# A minibinder sheet against the acetyltransferase YdaF

A tryptophan right beside the N terminus marks one edge of a binding site on YdaF, a ribosomal N-acetyltransferase from Bacillales. From there the site runs across a strand bearing a glutamate to helices that mix histidines, charged side chains and an isoleucine. Its partner here is a 63-residue minibinder.

Target sequence: MWFKELETERLRLIEIGHHHAESLFEILSKDEVTKYDGIESLTLLEDARRLIDSFKSAYINKRGMRWGVILKDSGKFIGTVGLNQLSLANKRAEIGYEIHPEYWRKHLASEAVNEVLRYCFEELKLQRIAALTFKDNIASRNLLKKFGFKEEGSLRSYLFLREQSHDALVFSLLSIEYCQLRQQSVQGSNRF

Starting design: MREGARIKKVEFLYEARYEDWYYQYFAVYYYDDRNRLFRAYVAVYYHKGEVYFYPFYEEELPQ

The two are predicted to dock like this:
């Protein structure tokens, strides 16, 4: 069985191999990236290797699936996108992503998320995708709103980071809402 | 994988490829020298004619 790779106009979404550890470390060692990711910035290359190990074990155990984001025109590893808290039995997952700051404001995160949502609803047949974000992460909230995610509320003191507790906003998108948005979109009309 | 392991079985899990990197992933079920049962995940990866083995997960299983 092959790891399911995904592809967009500008991106390949691939399995993260151990040889990607340096690229992943370079991205996740940046405070501006991890500030709103719910993790501490990495300080050791070995931390990136252990994270890659955790992605693989989560995939094998059907609790998650994480893609490396490759920019087609340069071959550069520019971020990750994927699923946490995957439950095939309950048909739900949580989506998360990060992109290297050099590639912000080019709609690349949006492009990757769009393809992962398609895979979740159309191929995995999930019923619900959640996303957690910080209140002041305006970029993330705007991206979620763009895809029709609805805010469900706040998880009080959900994350402990940088010696402080933080609330997390919970957003979700249901399969029926995804399908309705695709039916309303001229570009999303799929006739076979 | 623990020293002195007696292999019970090896199970192919999945494979992945990116450019000239190729990965195969296996579950290795084995007993240690105290007859405790373990499951380990091992990556076997290939790059430019070289082969590498990388264990990256292990847990004891109930018997």
């Amino acid at each position: 069985m092959w790891f399911k790779e995904l592809e967009t106009e500008r991106l390949r979404l691939i399995e993260i191999g151990h040889h990607h550890a340096e690229s992943l470390f370079e991205i996740l060692s940046k405070d501006e990236v991890t500030k709103y990711d719910g993790i501490e910035s990495l300080t050791l290359l070995e931390d990136a290797r252990r994270l890659i190990d955790s992605f693989k074990s989560a995939y094998i155990n059907k609790r998650g699936m994480r893609w490396g984001v490759i920019l087609k025109d340069s071959g550069k590893f520019i971020g990750t996108v994927g699923l946490n808290q995957l439950s095939l039995a309950n048909k739900r997952a949580e989506i998360g992503y990060e992109i290297h700051p050099e590639y912000w404001r080019k709609h690349l995160a949006s492009e990757a998320v769009n393809e992962v949502l398609r895979y979740c609803f159309e191929e995995l047949k999930l019923q619900r995708i959640a996303a957690l974000t910080f209140k002041d992460n305006i970029a993330s909230r705007n991206l979620l709103k763009k895809f029709g995610f609805k805010e469900e509320g706040s998880l009080r003191s959900y994350l402990f980071l940088r010696e402080q507790s933080h609330d997390a906003l919970v957003f979700s998108l249901l399969s029926i809402e995804y399908c309705q948005l695709r039916q309303q979109s001229v570009q999303g009309s799929n006739r076979f | 994988m623990r020293e002195g392991a007696r292999i019970k079985k090896v199970e192919f899990l999945y494979e992945a490829r990116y450019e000239d990197w190729y990965y195969q992933y296996f579950a290795v079920y084995y007993y240690d020298d105290r007859n405790r049962l373990f499951r380990a995940y091992v990556a076997v990866y290939y790059h430019k004619g070289e082969v590498y083995f990388y264990p990256f997960y292990e847990e004891e299983l109930p018997q």

All structures and binding effects described here are computed estimates that have not been tested by experiment.

The binder presents four strands. The first pairs with the backbone of target M1 and F3 and rests against the tryptophan, W2. Binder Y14 and Y25 hydrogen-bond to target E15, while the third and fourth strands meet the helix carrying target D53 through N61. Each variant is made from, and compared with, the best design so far, called the working design.

## A16G

All told, the A16G variant is predicted to bind the target more weakly. Binder A16, in the first strand, rests against target E15, whereas glycine only grazes target W2. The backbone hydrogen bond to target F3 disappears, and binder Y18 leaves target I14 and I70. Glycine's flexibility may loosen the strand, and alanine stays.

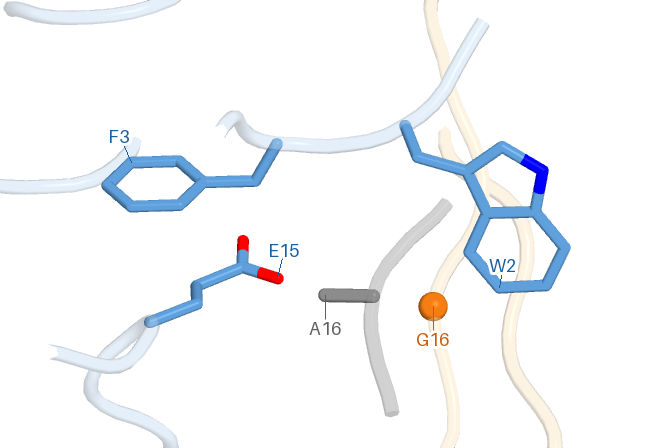
A16G near target W2, F3 and E15, with the old side chain in gray, the new in orange and target residues in blue. In every panel, a dashed line is a polar contact in that particular model; the discussion ignores those that don't recur across predictions.

## E15F

Provided E15F is present, the binder's hold on the target is expected to loosen sharply. The binder's own E15, in the first strand, bonds through its backbone to target M1 and F3 and lies against W2. Phenylalanine does the same, so the contacts do not explain the decline. The lost negative charge may matter.

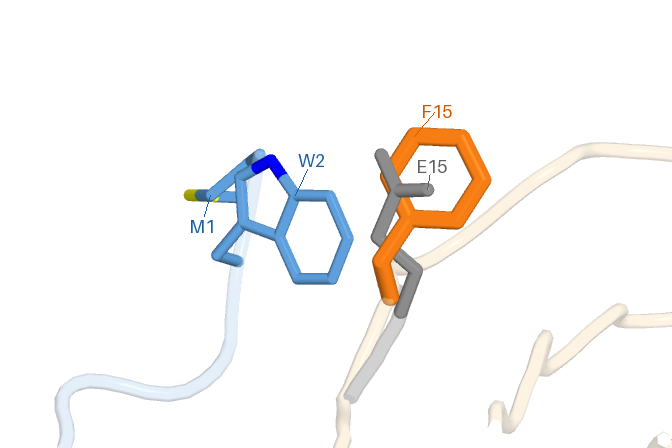
E15F beside target M1 and W2.

## E15N and W21T

Introduce E15N with W21T and the prediction is a large decline in binding. Asparagine keeps the backbone bond to target M1 but not F3. In the second strand, threonine gives up the contact that binder W21 makes with target H19. Binder Y14, A16 and Y18 also lose some packing, and neither mutation can be blamed alone.

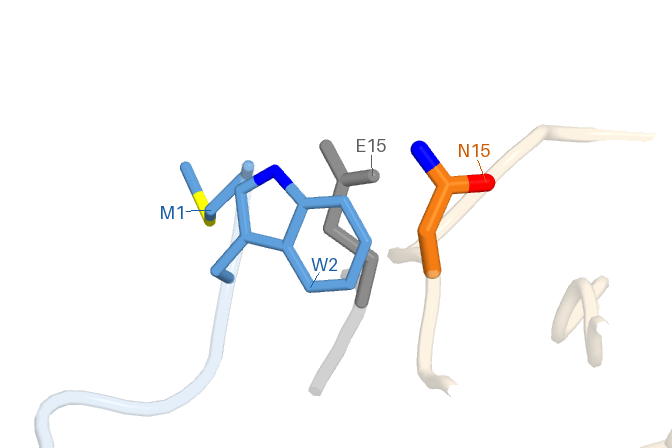
E15N beside target M1 and W2.

## R17W and W21Y

Once R17W and W21Y are introduced, the design becomes a far weaker binder in the model. Beforehand, first-strand R17 leans on target W2, and binder W21 on target H19. The variant cannot be placed reliably, so its contacts are unknown. Arginine often stacks well on tryptophan, but its contribution is not isolated here.

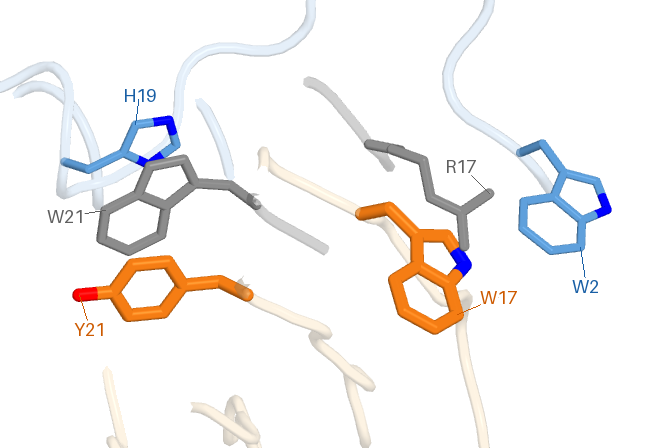
R17W and W21Y with target W2 and H19.

## E15Y

If E15Y goes ahead, the working design is predicted to remain much the better binder. The glutamate's pairing with target M1 and F3 gives way to an uncertain binding arrangement. As with phenylalanine, having target W2 nearby does not make an aromatic ring a good substitute.

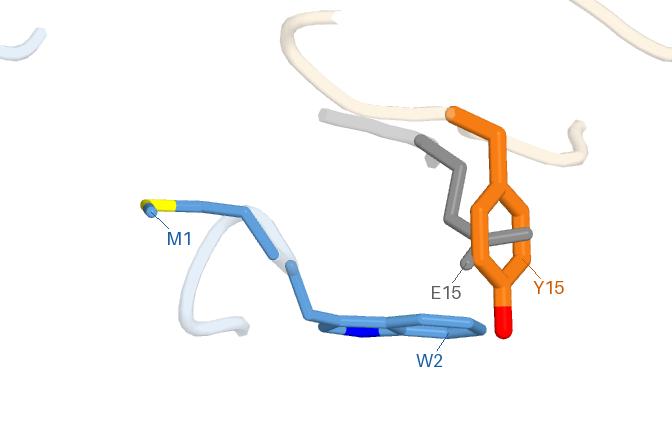
E15Y beside target M1 and W2.

## Y25R

Under Y25R, computed binding to the target is far worse. Binder Y25, in the second strand, lies against target E15 and K56 and hydrogen-bonds to both. Arginine could in principle pair with the glutamate, but it would also bring positive charge close to the lysine. No dependable complex emerges to confirm either effect.

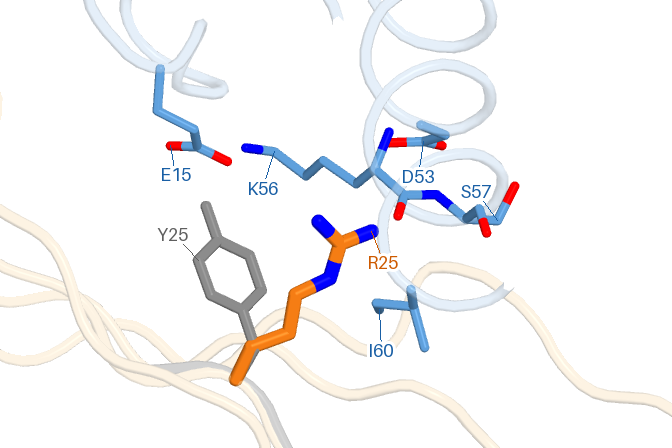
Y25R laid onto the earlier design's pose, with target E15, D53, K56, S57 and I60.

## Y25L

All told, the Y25L variant is predicted to bind far more weakly. Leucine has no hydroxyl to offer target E15 or K56, and its placement is unresolved. Since both a charged and a purely hydrophobic replacement fare badly, the position probably depends on tyrosine's combination of a flat ring and a polar tip.

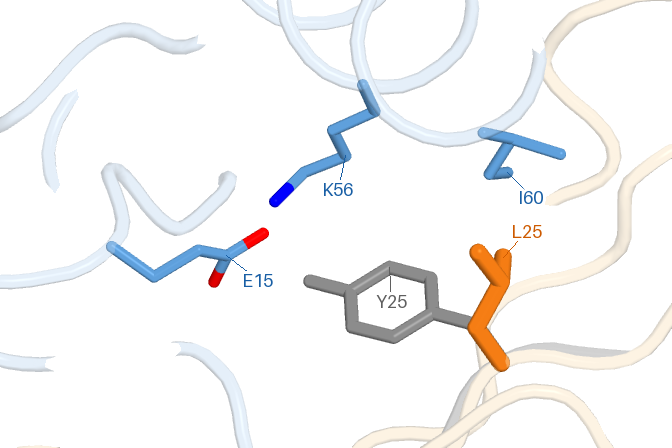
Y25L superimposed on the earlier design's pose, with target E15, K56 and I60.

## F56R

With F56R present, the binder's modeled hold loosens greatly. Binder F56, in the fourth strand, covers target D53, K56 and I60 along one helical face. The variant has no trustworthy placement. A ring plausibly suits the isoleucine and the lysine's hydrocarbon stem better than a flexible, positively charged side chain does.

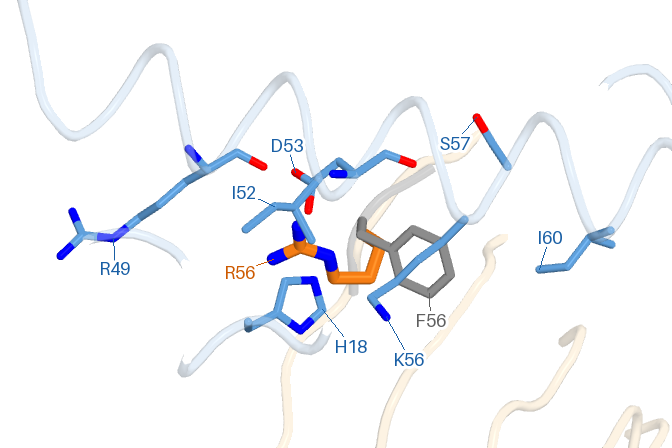
F56R laid onto the earlier design's pose, among target residues including D53, K56 and I60.

## Y14A and Y25Q

Introduce Y14A with Y25Q and what follows is a steep decline in predicted binding. First-strand Y14 normally touches target F3, Y59 and I60 and joins binder Y25 in hydrogen-bonding to target E15. The pair removes both rings, and the model settles on no clear arrangement. Each mutation's share of the loss is unknown.

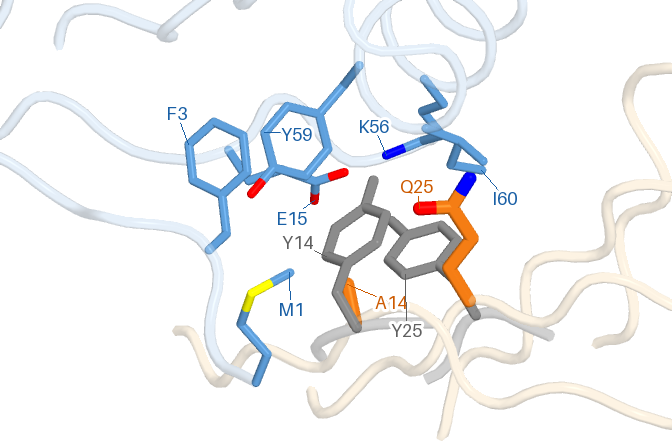
Y14A and Y25Q overlaid on the earlier design's pose, with target F3, E15, K56, Y59 and I60.

## W21Y

Once W21Y is introduced alone, the design is expected to be a weaker binder. Tyrosine still meets target H19, as tryptophan does, so the contacts offer no clear cause. The broader indole ring may cover the histidine more effectively.

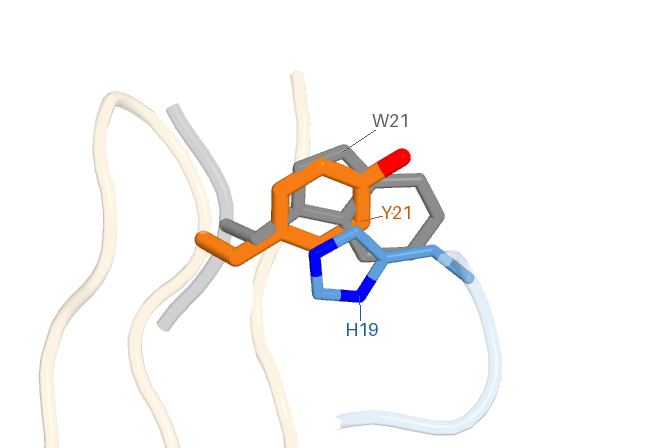
W21Y beside target H19.

## Y18D and W21S

If Y18D and W21S go ahead, the working design remains the better binder by prediction. First-strand Y18 lies on target I14 and I70 and hydrogen-bonds to the backbone of target G75. Aspartate instead bonds to target H19, which the new serine scarcely reaches. Binder Y45 gains contact with that histidine, while binder Y41 and Y54 lose helix contacts. The new bond apparently cannot repay the lost packing, and the starting sequence is still the working design.

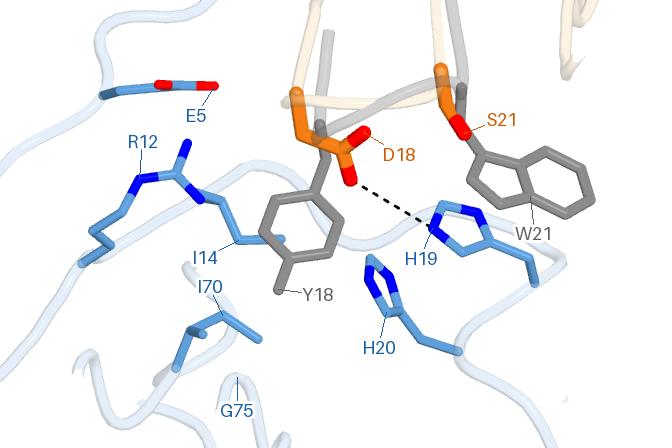
Y18D and W21S among target residues including I14, H19, I70 and G75.

## Y18M and Y57Q

Under Y18M and Y57Q, predicted binding is better. Methionine keeps contact with target I14 and trades I70 and G75 for target E15 and H19. In a binder loop, Y57 simply rests on target S57, whereas glutamine hydrogen-bonds to that serine and touches target D53. Binder F56 gains target H18, although binder R17 and Y41 lose contacts. This comparison cannot divide the credit, and both mutations enter the working design.

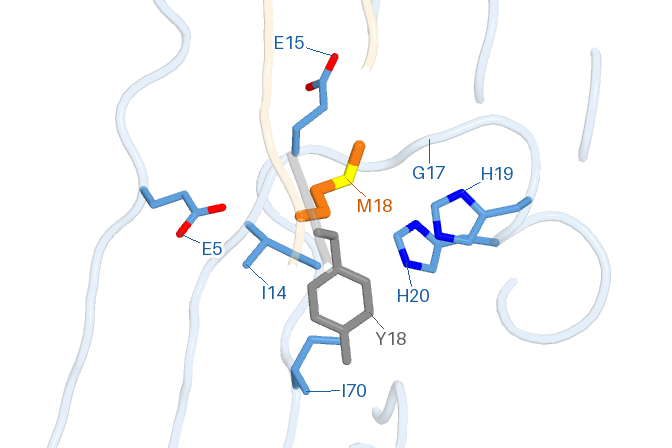
Y18M among target residues including I14, E15, H19 and I70.

## Y41G and Q57V

All told, the variant with Y41G and Q57V binds far more weakly in the model. Glycine removes the third-strand ring that meets target I60, and valine lacks the amide that bonds to target S57. Lost packing, lost hydrogen bonding or a floppier strand could each contribute, but the complex is too uncertain to tell. Neither mutation is kept.

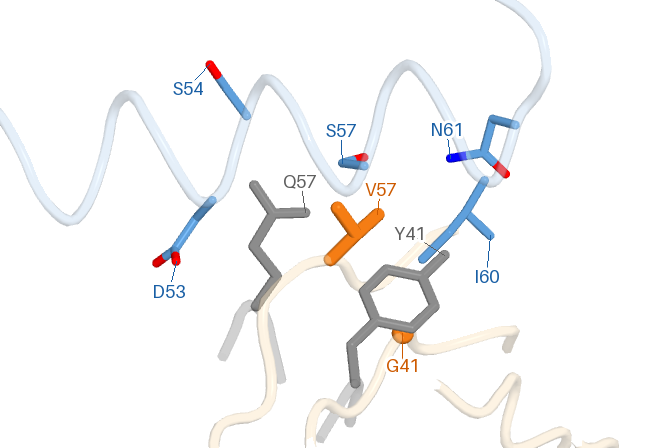
Y41G and Q57V with target D53, S54, S57, I60 and N61.

## E15Y and A16R

Provided E15Y and A16R are present, the binder's hold is predicted to loosen greatly. In the working design, binder E15 pairs with the backbone of target F3, and binder A16 touches target E15. Arginine might seem a natural partner for that target glutamate, yet no reliable arrangement appears. E15Y is already costly alone in the starting design, so arginine's own effect remains open.

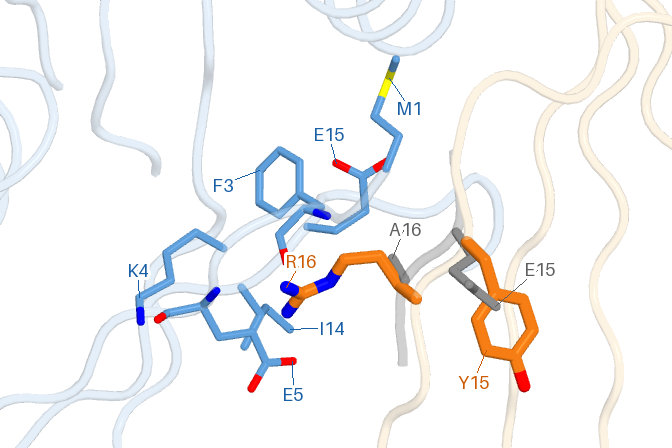
E15Y and A16R laid onto the earlier design's pose, with target M1, F3, K4, E5, I14 and E15.

## M18Y

Introduce M18Y and what you get is an improvement in predicted binding. The restored tyrosine lies against target R12, I14 and I70, where its ring probably covers the nonpolar surface better than methionine can. Binder R17 regains target W2 and binder Y45 reaches target G17. Meanwhile, binder Y23 exchanges target G17 for E15 and loses its bonds to the backbone of target H18 and H19. The mutation is kept, leaving Y57Q as the working design's only difference from the start.

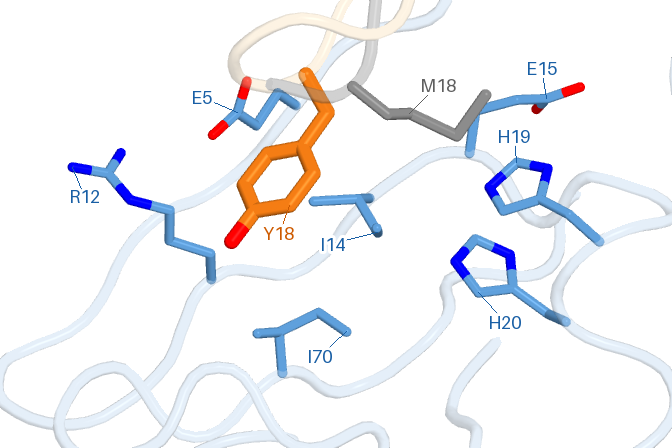
M18Y among target residues including R12, I14, E15, H19 and I70.

## Y14W and Y25Q

Once Y14W and Y25Q are introduced, the design becomes a much weaker binder by prediction. Both tyrosine hydroxyls that bond to target E15 are gone, and the variant's position on the target is unclear. Keeping an aromatic ring at binder position 14 is not enough alongside Y25Q, though tryptophan alone is untested.

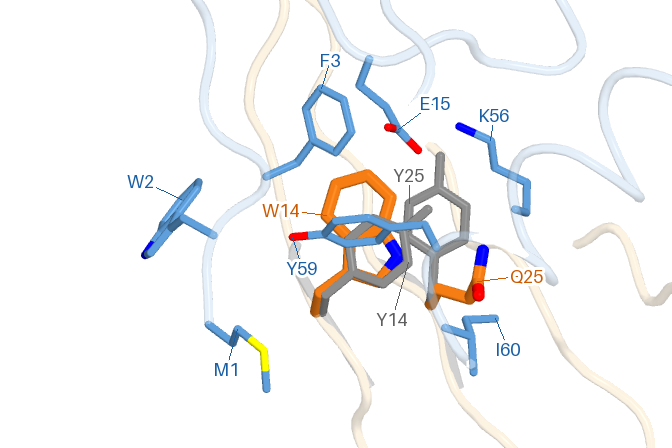
Y14W and Y25Q overlaid on the earlier design's pose, near target residues including F3, E15, K56, Y59 and I60.

## E15A and A43G

If E15A and A43G go ahead, the working design is expected to stay far ahead as a binder. Alanine preserves the backbone bonds to target M1 and F3 and the contact with W2. In the third strand, glycine loses A43's faint touch on target H18. Binder F56 and Q57 lose target H18 and D53 respectively, while binder Y25 gains a bond to target K56. These modest shifts do not readily explain so large a decline; lost charge or added flexibility might.

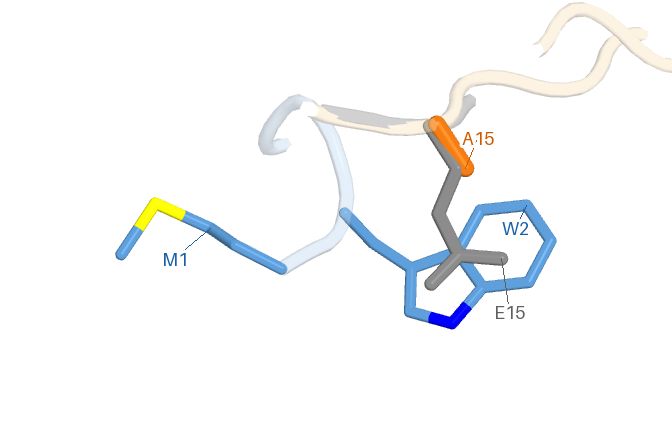
E15A beside target M1 and W2.

## L13S

Under L13S, modeled binding is far worse. First-strand L13 sits against target I60, and serine still touches it, but a small polar side chain is probably a poor partner for isoleucine. Binder Y25 and Y41 gain hydrogen bonds, while binder Y54, F56 and Q57 lose packing against target R49, H18 and D53 respectively. Leucine is retained.

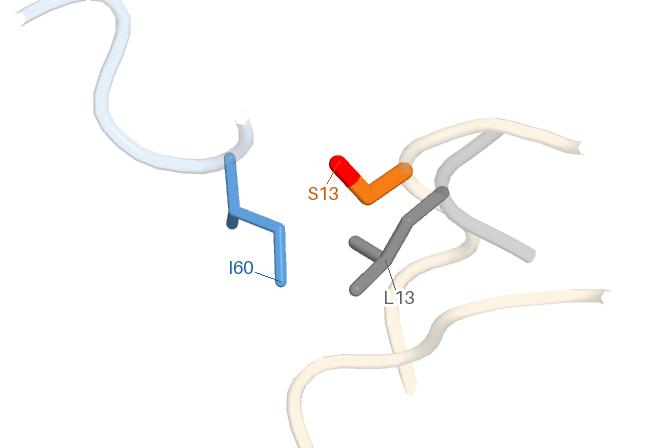
L13S beside target I60.

## The design carrying Y57Q

The best design overall is: MREGARIKKVEFLYEARYEDWYYQYFAVYYYDDRNRLFRAYVAVYYHKGEVYFYPFQEEELPQ

It differs from the start only by Y57Q and is predicted to bind far better, with a confidently modeled interface. The reversal at binder position 18 therefore isolates the glutamine as the source of the net gain.

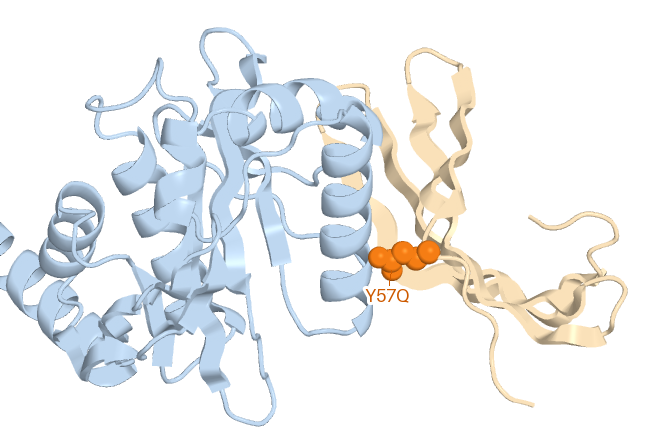
The whole final complex, with the target in pale blue, the binder in pale orange and the side chain changed by Y57Q as orange spheres.

## What YdaF wants from a binder

The predictions favor a sheet rich in aromatic side chains, with tyrosines at binder positions 14 and 25 converging on target E15. The evidence is direct for Y25, whereas Y14 is changed only in pairs. Around them, the models prefer leucine at binder position 13 against target I60, tyrosine at 18 over target I14 and I70, tryptophan at 21 against target H19, and phenylalanine at 56 against target H18, D53 and K56. At binder position 57 they prefer glutamine to tyrosine, plausibly because an amide suits the polar surface of target D53 and S57.

They also favor a first strand paired with the target's N terminus, with glutamate at binder position 15 and alanine at 16. The changes to avoid, by prediction, are aromatic rings at binder position 15, glycine at 16, serine at 13, leucine at 25 and arginine at 25 or 56. Merely keeping a contact is not enough: at binder positions 13, 15 and 21, a replacement can touch the same target residues and still weaken predicted binding.